Fitting a minibinder to a TPR repeat protein from Ignavibacterium

The binder covers a largely helical surface of its target, a TPR repeat protein from Ignavibacterium. Aromatic and aliphatic side chains lie there among charged ones, and a loop at the target's C-terminus adds further phenylalanines. Every structure and outcome here is a computed prediction, and none has been tested at the bench.

Target sequence: MQALNGLKEFSLNDPAQKRKLAEFYNYKGVEQADEGNLMEALNYFNKALQIDPMCKEALFNRATIKADLGEFEEARKDFYKIGKINLQEKSDNPIQSFITNQTPKINFF

Starting design, a 90-residue minibinder: DIRPQVDYVKGALQLLRKLKEAIKEGASEEEIEKRFKIIKVQIKVAIELIDEEIKDGDEKLKALKKVLEDALELPVSEAIEFGERVLAKI

Co-folded model of the target and the binder:
């Protein structure tokens, strides 16, 4: 993977590259949250969602931090978006190949 | 015949199962309460998603919605047992 300064070219027009970039920022957010840096984690999750608004892992992680901070209505909005994305994916992919791959998530529980 | 709304409900109720495991591992009362509040937020989202898709004659989704609404009124230990029974049926 090229340095961050070169990532713009990969993220502009390719949905797969956008997903990879969003997953990278989600991973950085999880690292910050695990170190207790909740505001920095939120910044990374926001960046992931600017790149890919459909990144369910970033939505889940952001909702989790918002709920931890007592912002339950804002957390609900993020969880609701996950639900809508799941509905869309079932409509677009009636037959799904089995994937056990998991994007990193905050150890919420 | 798996409906997307049912999949979301399964995910939300499985968090209760994970909370049961955390209780077994000695989670503090404060941690349990905090996690249960978040799980209830996810149950409310599930109800909202079901409401958007219910049509006349969809008795299974209506029944699932009612079951979830009842779960919101339960204390955590009862909600966990209830969630396990619901998961076994869907």
């Amino acid at each position: 993977m090229q340095a961050l300064n070169g990532l713009k070219e990969f993220s502009l027009n390719d949905p797969a590259q956008k997903r990879k970039l969003a997953e990278f920022y989600n991973y950085k957010g999880v690292e910050q949250a695990d170190e207790g840096n909740l505001m920095e984690a939120l910044n990374y999750f926001n960046k992931a969602l600017q790149i890919d608004p459909m990144c369910k892992e970033a939505l889940f992680n952001r909702a989790t931090i918002k709920a931890d901070l007592g912002e339950f209505e804002e957390a609900r909005k993020d969880f609701y978006k996950i639900g809508k994305i799941n509905l869309q994916e079932k409509s677009d992919n009636p037959i799904q190949s089995f994937i056990t791959n998991q994007t990193p998530k905050i150890n919420f529980f | 015949d798996i409906r997307p709304q049912v999949d979301y409900v399964k995910g939300a109720l499985q968090l209760l199962r994970k909370l049961k495991e955390a209780i077994k591992e000695g989670a503090s009362e404060e941690e349990i309460e905090k996690r249960f509040k978040i799980i209830k937020v996810q149950i409310k989202v599930a109800i909202e998603l079901i409401d958007e898709e219910i049509k006349d004659g969809d008795e299974k989704l209506k029944a699932l919605k009612k079951v979830l609404e009842d779960a919101l009124e339960l204390p955590v230990s009862e909600a966990i047992e209830f969630g396990e029974r619901v998961l076994a049926k869907i």

Most of the starting interface comes from the binder's second helix, which runs past target D68 and F72, across R76, F79 and Y80, and on to K84. The binder's first helix reaches target G83, L87 and F109. Each variant is built from the working design, meaning the best so far, and compared with it.

L49M changes a leucine on the binder's second helix that rests against target Y80, G83 and K84. The variant is predicted to perform worse than the working design. It cannot be placed reliably on the target, so its contacts are unknown. Flexible methionine may fill this spot less snugly than branched leucine. L49 stays.

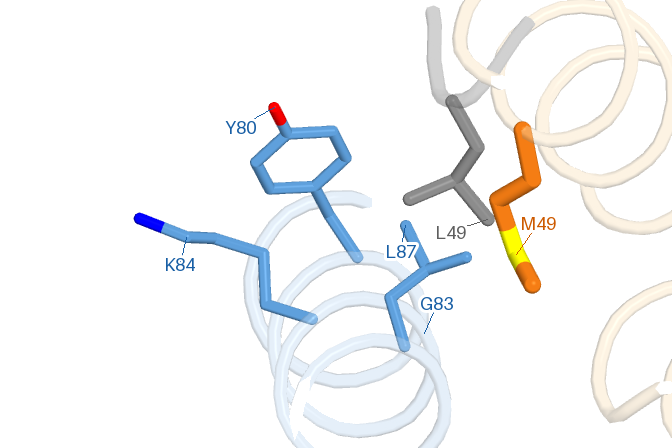
L49M is shown near target Y80, G83, K84 and L87, with the old side chain in gray, the new one in orange and target residues in blue. Only one of the repeated predictions is pictured each time, with dashes for its possible hydrogen bonds; some don't hold up in repeat predictions, and the text doesn't count them.

I2Q puts a polar amide in place of a binder loop isoleucine that has no lasting contact with the target. The predicted consequence is weakened binding. The variant has no dependable bound arrangement, and the contacts do not explain the loss. I2 stays.

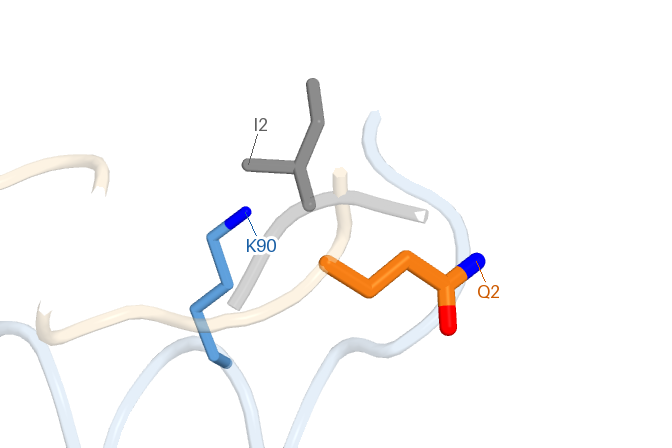
I2Q is shown near target K90, with the variant laid onto the earlier design's pose.

E48W+L49F introduces neighboring aromatic rings. Binder E48 forms a salt bridge with target R76 and lies against Y80, while binder L49 meets target Y80, G83 and K84. Modelled with the target, the variant seems a weaker binder, and its placement is uncertain. Losing the charge pair or crowding the surface could be responsible, but the two substitutions cannot be separated. Neither is kept.

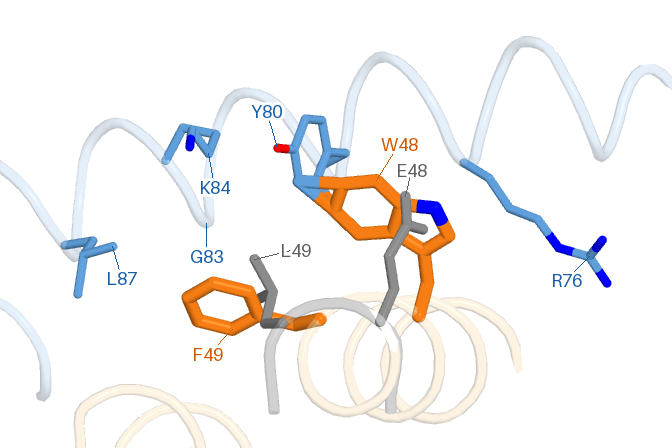
E48W+L49F is shown with target R76, Y80, G83, K84 and L87.

Y8I replaces a tyrosine on the binder's first helix that lies over target G83. On its own, the substitution appears to favor binding strongly in the prediction. I8 touches target L87 instead, while binder Q5 leaves L87 and binder K37 leaves target F72. Glycine has no side chain, so a partner can approach closely there, and a compact aliphatic residue may fit beside L87 better than a long phenolic ring. Y8I enters the working design.

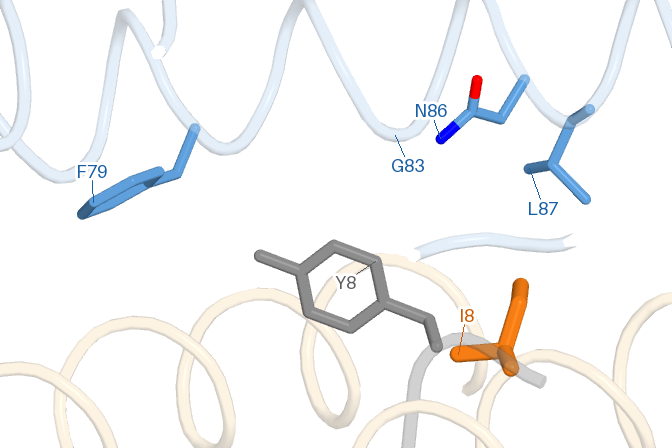
Y8I is shown with target F79, G83, N86 and L87.

V41Y changes a valine on the binder's second helix that sits against target F72 and R76. As a result, much predicted affinity is lost. No trustworthy complex emerges. The tyrosine is probably too large for the space between these residues and holds the helix away. V41 remains.

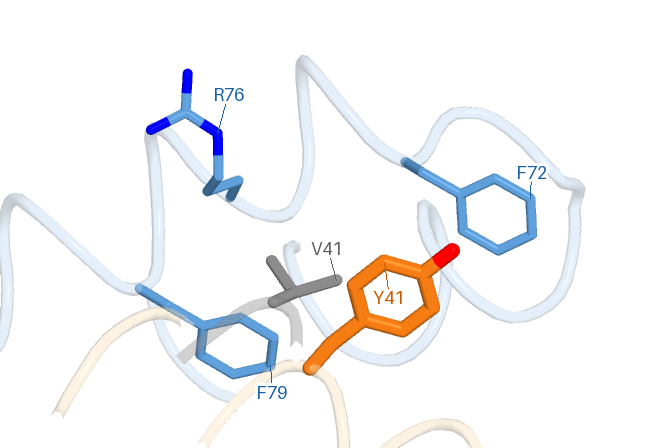
V41Y is shown with target F72, R76 and F79.

V41I adds one carbon to that same valine beside target F72 and R76. Computed affinity is higher than for the working design. The binder shifts, I41 keeps both neighbors and also reaches target F79, and binder K37 returns to target F72. The extra carbon likely fills a small hydrophobic gap while preserving valine's branched shape. V41I is carried forward.

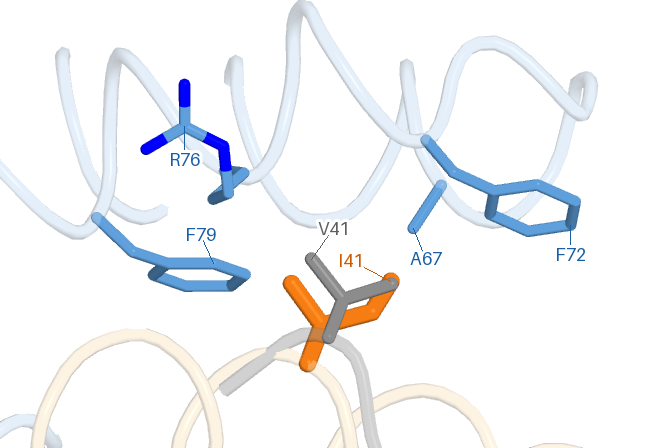
V41I is shown with target A67, F72, R76 and F79.

I38L moves the branch point of a second-helix side chain that leans on target F79. This variant performs worse than the working design in the prediction. L38 still touches F79, though the binder sits differently. The contacts alone do not account for the loss, which may reflect side-chain shape, since the two residues are isomers. I38 is retained.

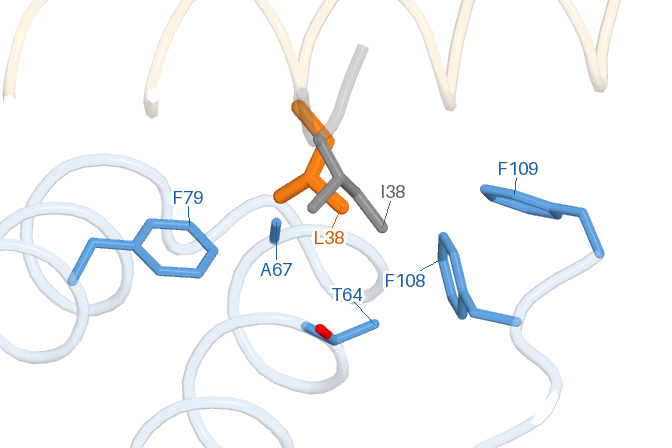
I38L is shown with target T64, A67, F79, F108 and F109.

I41E puts a carboxylate where the binder's isoleucine meets target F72, R76 and F79. The computed consequence is greatly weakened binding, with no reliable placement. Although R76 offers a positive charge, stripping water from a glutamate between two phenylalanines probably costs more than a salt bridge could repay. I41 stays.

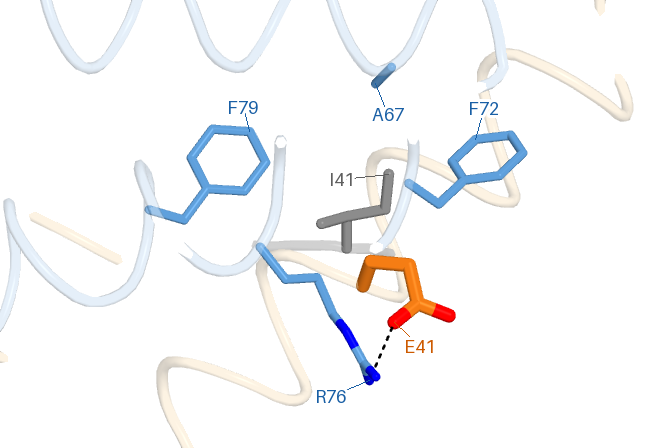
I41E is shown with target A67, F72, R76 and F79.

E48R reverses the charge of the binder glutamate that pairs with target R76 and rests on Y80. In the modelled complex, the variant seems a far weaker binder. Where it sits is unclear, but the likely cause is that attraction to R76 becomes repulsion between arginines. E48 is kept.

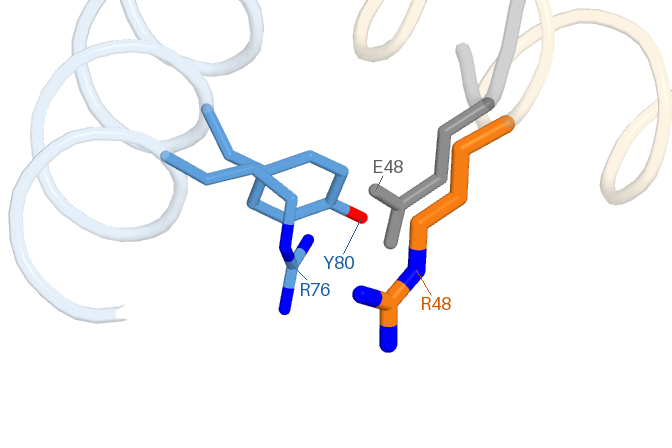
E48R is shown with target R76 and Y80, with the variant laid onto the earlier design's pose.

I39L alters a residue of the binder's second helix that has no consistent target partner. Taken alone, it is predicted to disfavor binding. L39 has no regular partner either, but the binder moves, bringing its D7 against target N86 and its L15 against target F60. These gains do not explain the outcome, and they show that new contacts need not mean a better design. I39 stays.

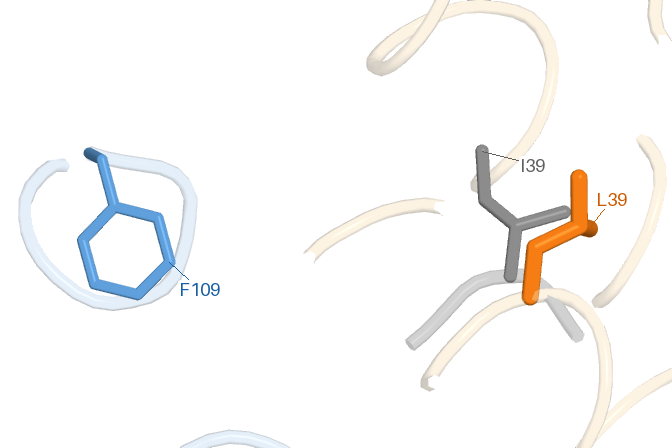
I39L is shown with target F109.

E52K reverses a charge farther along the second helix. Binder E52 lies against target Y80, hydrogen-bonds to it and forms a salt bridge with target K84. With this substitution, a great deal of predicted affinity is lost. The binder shifts, and K52 only grazes Y80. The hydrogen bond and salt bridge are gone, and K84 presumably repels the new lysine. E52 remains.

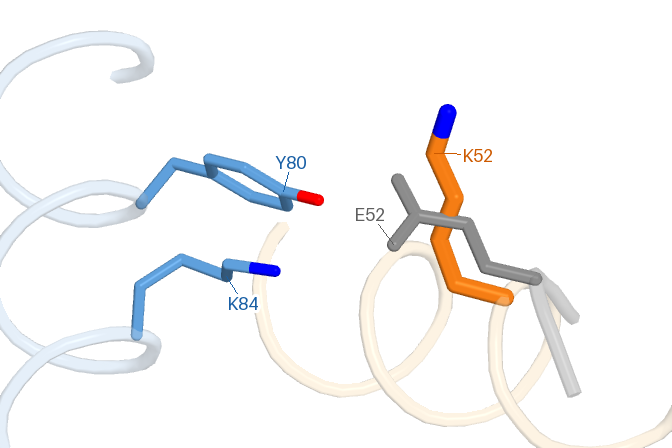
E52K is shown with target Y80 and K84.

A12V enlarges an alanine on the binder's first helix that makes no persistent target contact. Expected affinity is lower than for the working design. V12 also lacks a partner, but the binder repositions, so that its D7 meets target N86 and L87 and its K10 approaches target K56. Those like charges may hurt, as may valine's poorer fit to a helical backbone. A12 is kept.

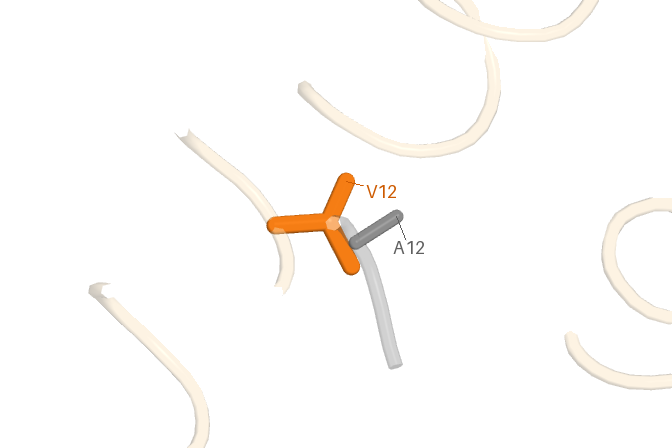
A12V is shown with no target residue close enough to be drawn.

I41T places a smaller, hydroxyl-bearing residue where the binder contacts target F72, R76 and F79. The variant is predicted to perform far worse than the working design. In the shifted complex, T41 keeps R76 and F79 but loses F72. Threonine is branched like valine and isoleucine, so branching seems insufficient without a fully nonpolar surface. I41 stays.

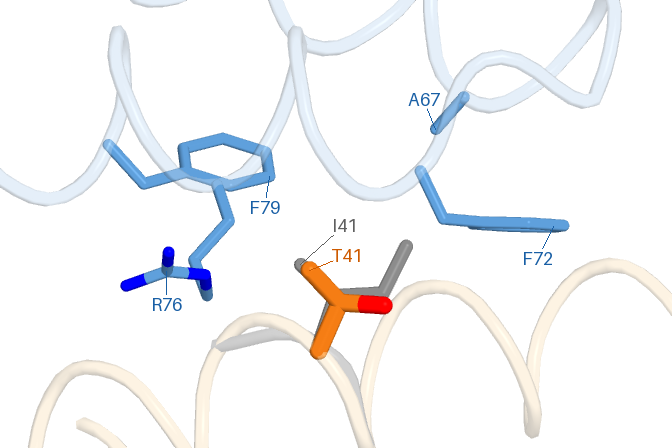
I41T is shown with target A67, F72, R76 and F79.

E52F gives the binder an aromatic ring in place of the glutamate that engages target Y80 and K84. The predicted consequence is much weaker binding, and no well-defined complex results. A phenyl ring could in principle stack on Y80, but it cannot replace the hydrogen bond or salt bridge, which probably matter more. The substitution is dropped.

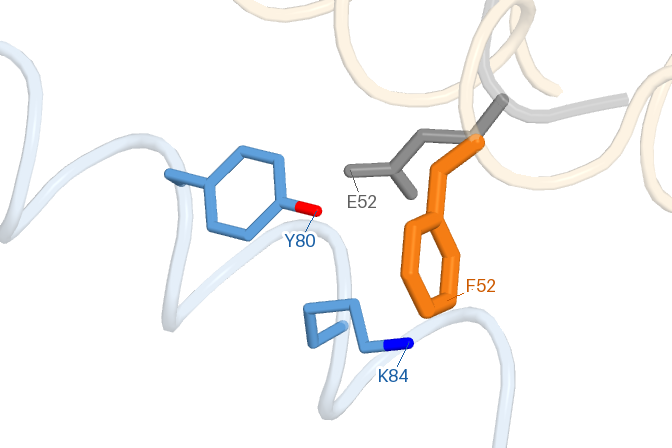
E52F is shown with target Y80 and K84.

I8F+E52V changes two binder helices at once, with I8 touching target L87 and E52 engaging target Y80 and K84. As modelled, the variant seems a far weaker binder. The complex shifts, F8 lies over target G83, and binder P4 and Q5 meet L87. V52 only brushes Y80, and binder E48 loses its contact with that ring. The loss is consistent with both the removal of the carboxylate and the return of a bulky ring at position 8, but their shares are unknown. Neither is kept.

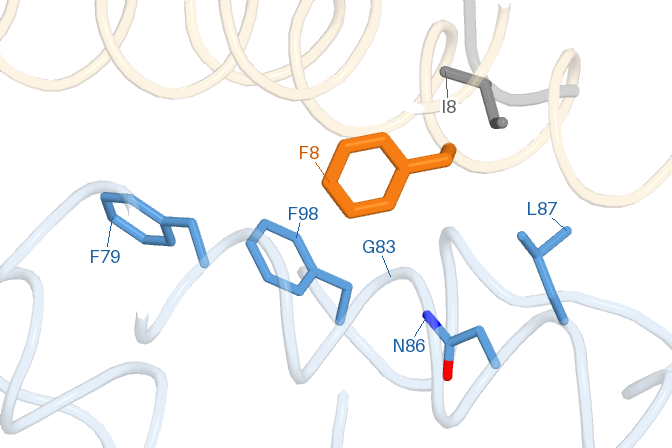
I8F is shown with target F79, G83, N86, L87 and F98.

R35M+V45A changes two residues of the binder's second helix. R35 lies against target F108, and V45 against target R76, F79 and Y80. Taken together, the substitutions are predicted to favor binding. The binder resettles, with M35 just skimming F108 and A45 keeping F79 and Y80, while binder K44 now meets R76. Alanine may let the helix sit closer, and methionine may suit an aromatic neighborhood better than charged arginine, but neither can be credited alone. Both join the working design.

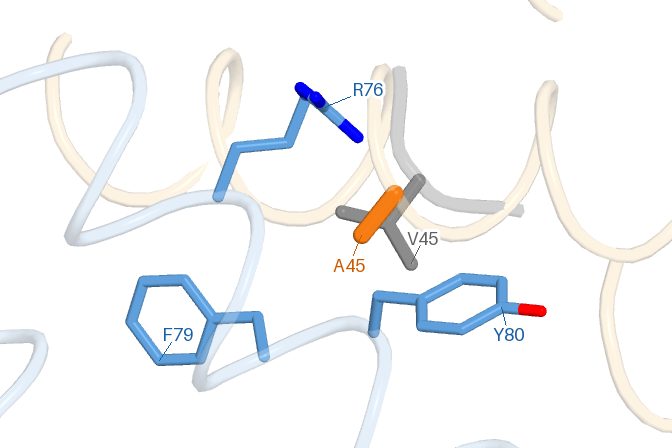
V45A is shown with target R76, F79 and Y80.

E52Q swaps the binder carboxylate at target Y80 and K84 for an amide of nearly the same shape. As a result, computed affinity falls sharply. Q52 hardly reaches Y80, and the binder shifts. Its A45 gains target R76, its L49 gains target L87, and its E53 forms a salt bridge with target K84, yet these do not compensate. Because size is preserved, the result suggests that position 52 needs the negative charge itself. E52 stays.

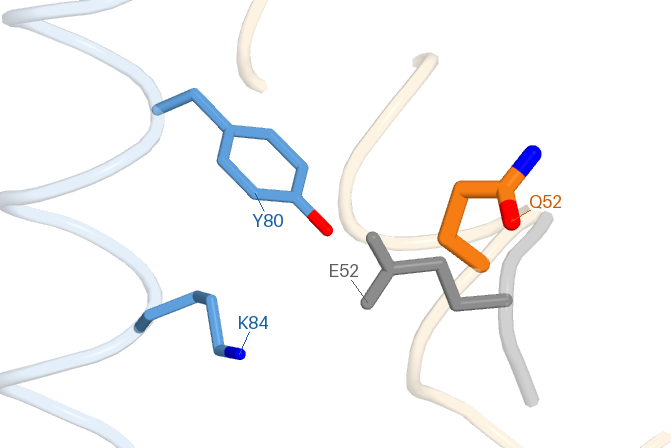
E52Q is shown with target Y80 and K84.

K34R changes a lysine on the binder's second helix that, in the working design, makes only glancing contact with target D68. Predicted affinity is higher for the variant. The binder adjusts, and R34 forms a salt bridge with D68 and a hydrogen bond to the backbone of target I106. Arginine's broad guanidinium group probably helps by engaging a target helix and the C-terminal loop together. K34R is kept.

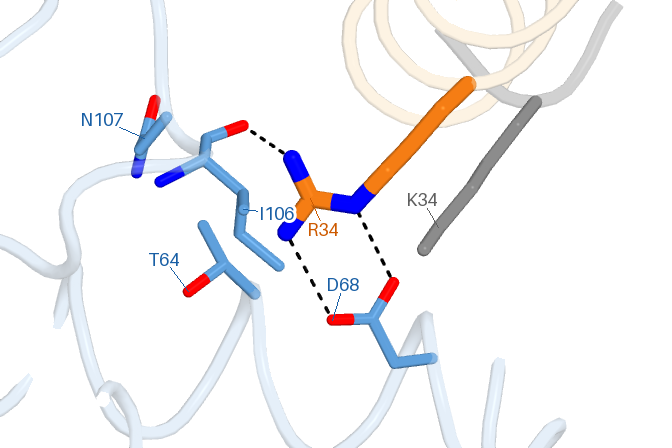
K34R is shown with target T64, D68, I106 and N107.

The best design overall is Y8I+K34R+R35M+V41I+V45A. It is predicted to bind far better than the starting design, and its modelled interface is well defined.

Final sequence: DIRPQVDIVKGALQLLRKLKEAIKEGASEEEIERMFKIIKIQIKAAIELIDEEIKDGDEKLKALKKVLEDALELPVSEAIEFGERVLAKI

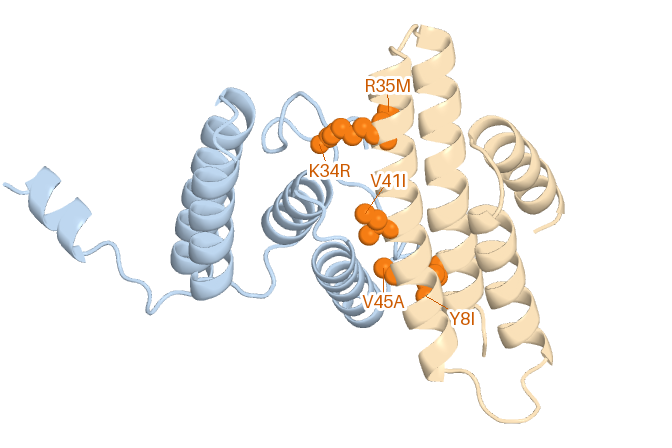
The whole final complex is shown with the target in pale blue, the binder in pale orange and the side chains that differ from the start as orange spheres.

The predictions favor a binder helix that lays small to medium nonpolar side chains across target F72, F79 and Y80. Isoleucine does best of the residues tried at binder position 41, ahead of valine, while tyrosine, glutamate and threonine do far worse. Isoleucine is preferred to leucine at 38, and leucine to methionine at 49. On the first helix, isoleucine at 8, beside target L87, is strongly preferred to tyrosine. Binder M35 and A45 are supported only as a pair, and in the final model they rest on target F108 and F109 and on target F79 and Y80, respectively.

Around this nonpolar center, the predictions favor complementary charges: binder R34 for target D68, binder E48 for target R76, and binder E52 for target K84 and the neighboring Y80. They argue against reversing the charge at 48, removing it at 52, or placing an aromatic or polar side chain at 41. They also favor leaving binder positions 2, 12 and 39 as they are, since the substitutions tried there lower predicted binding even without a lasting target contact.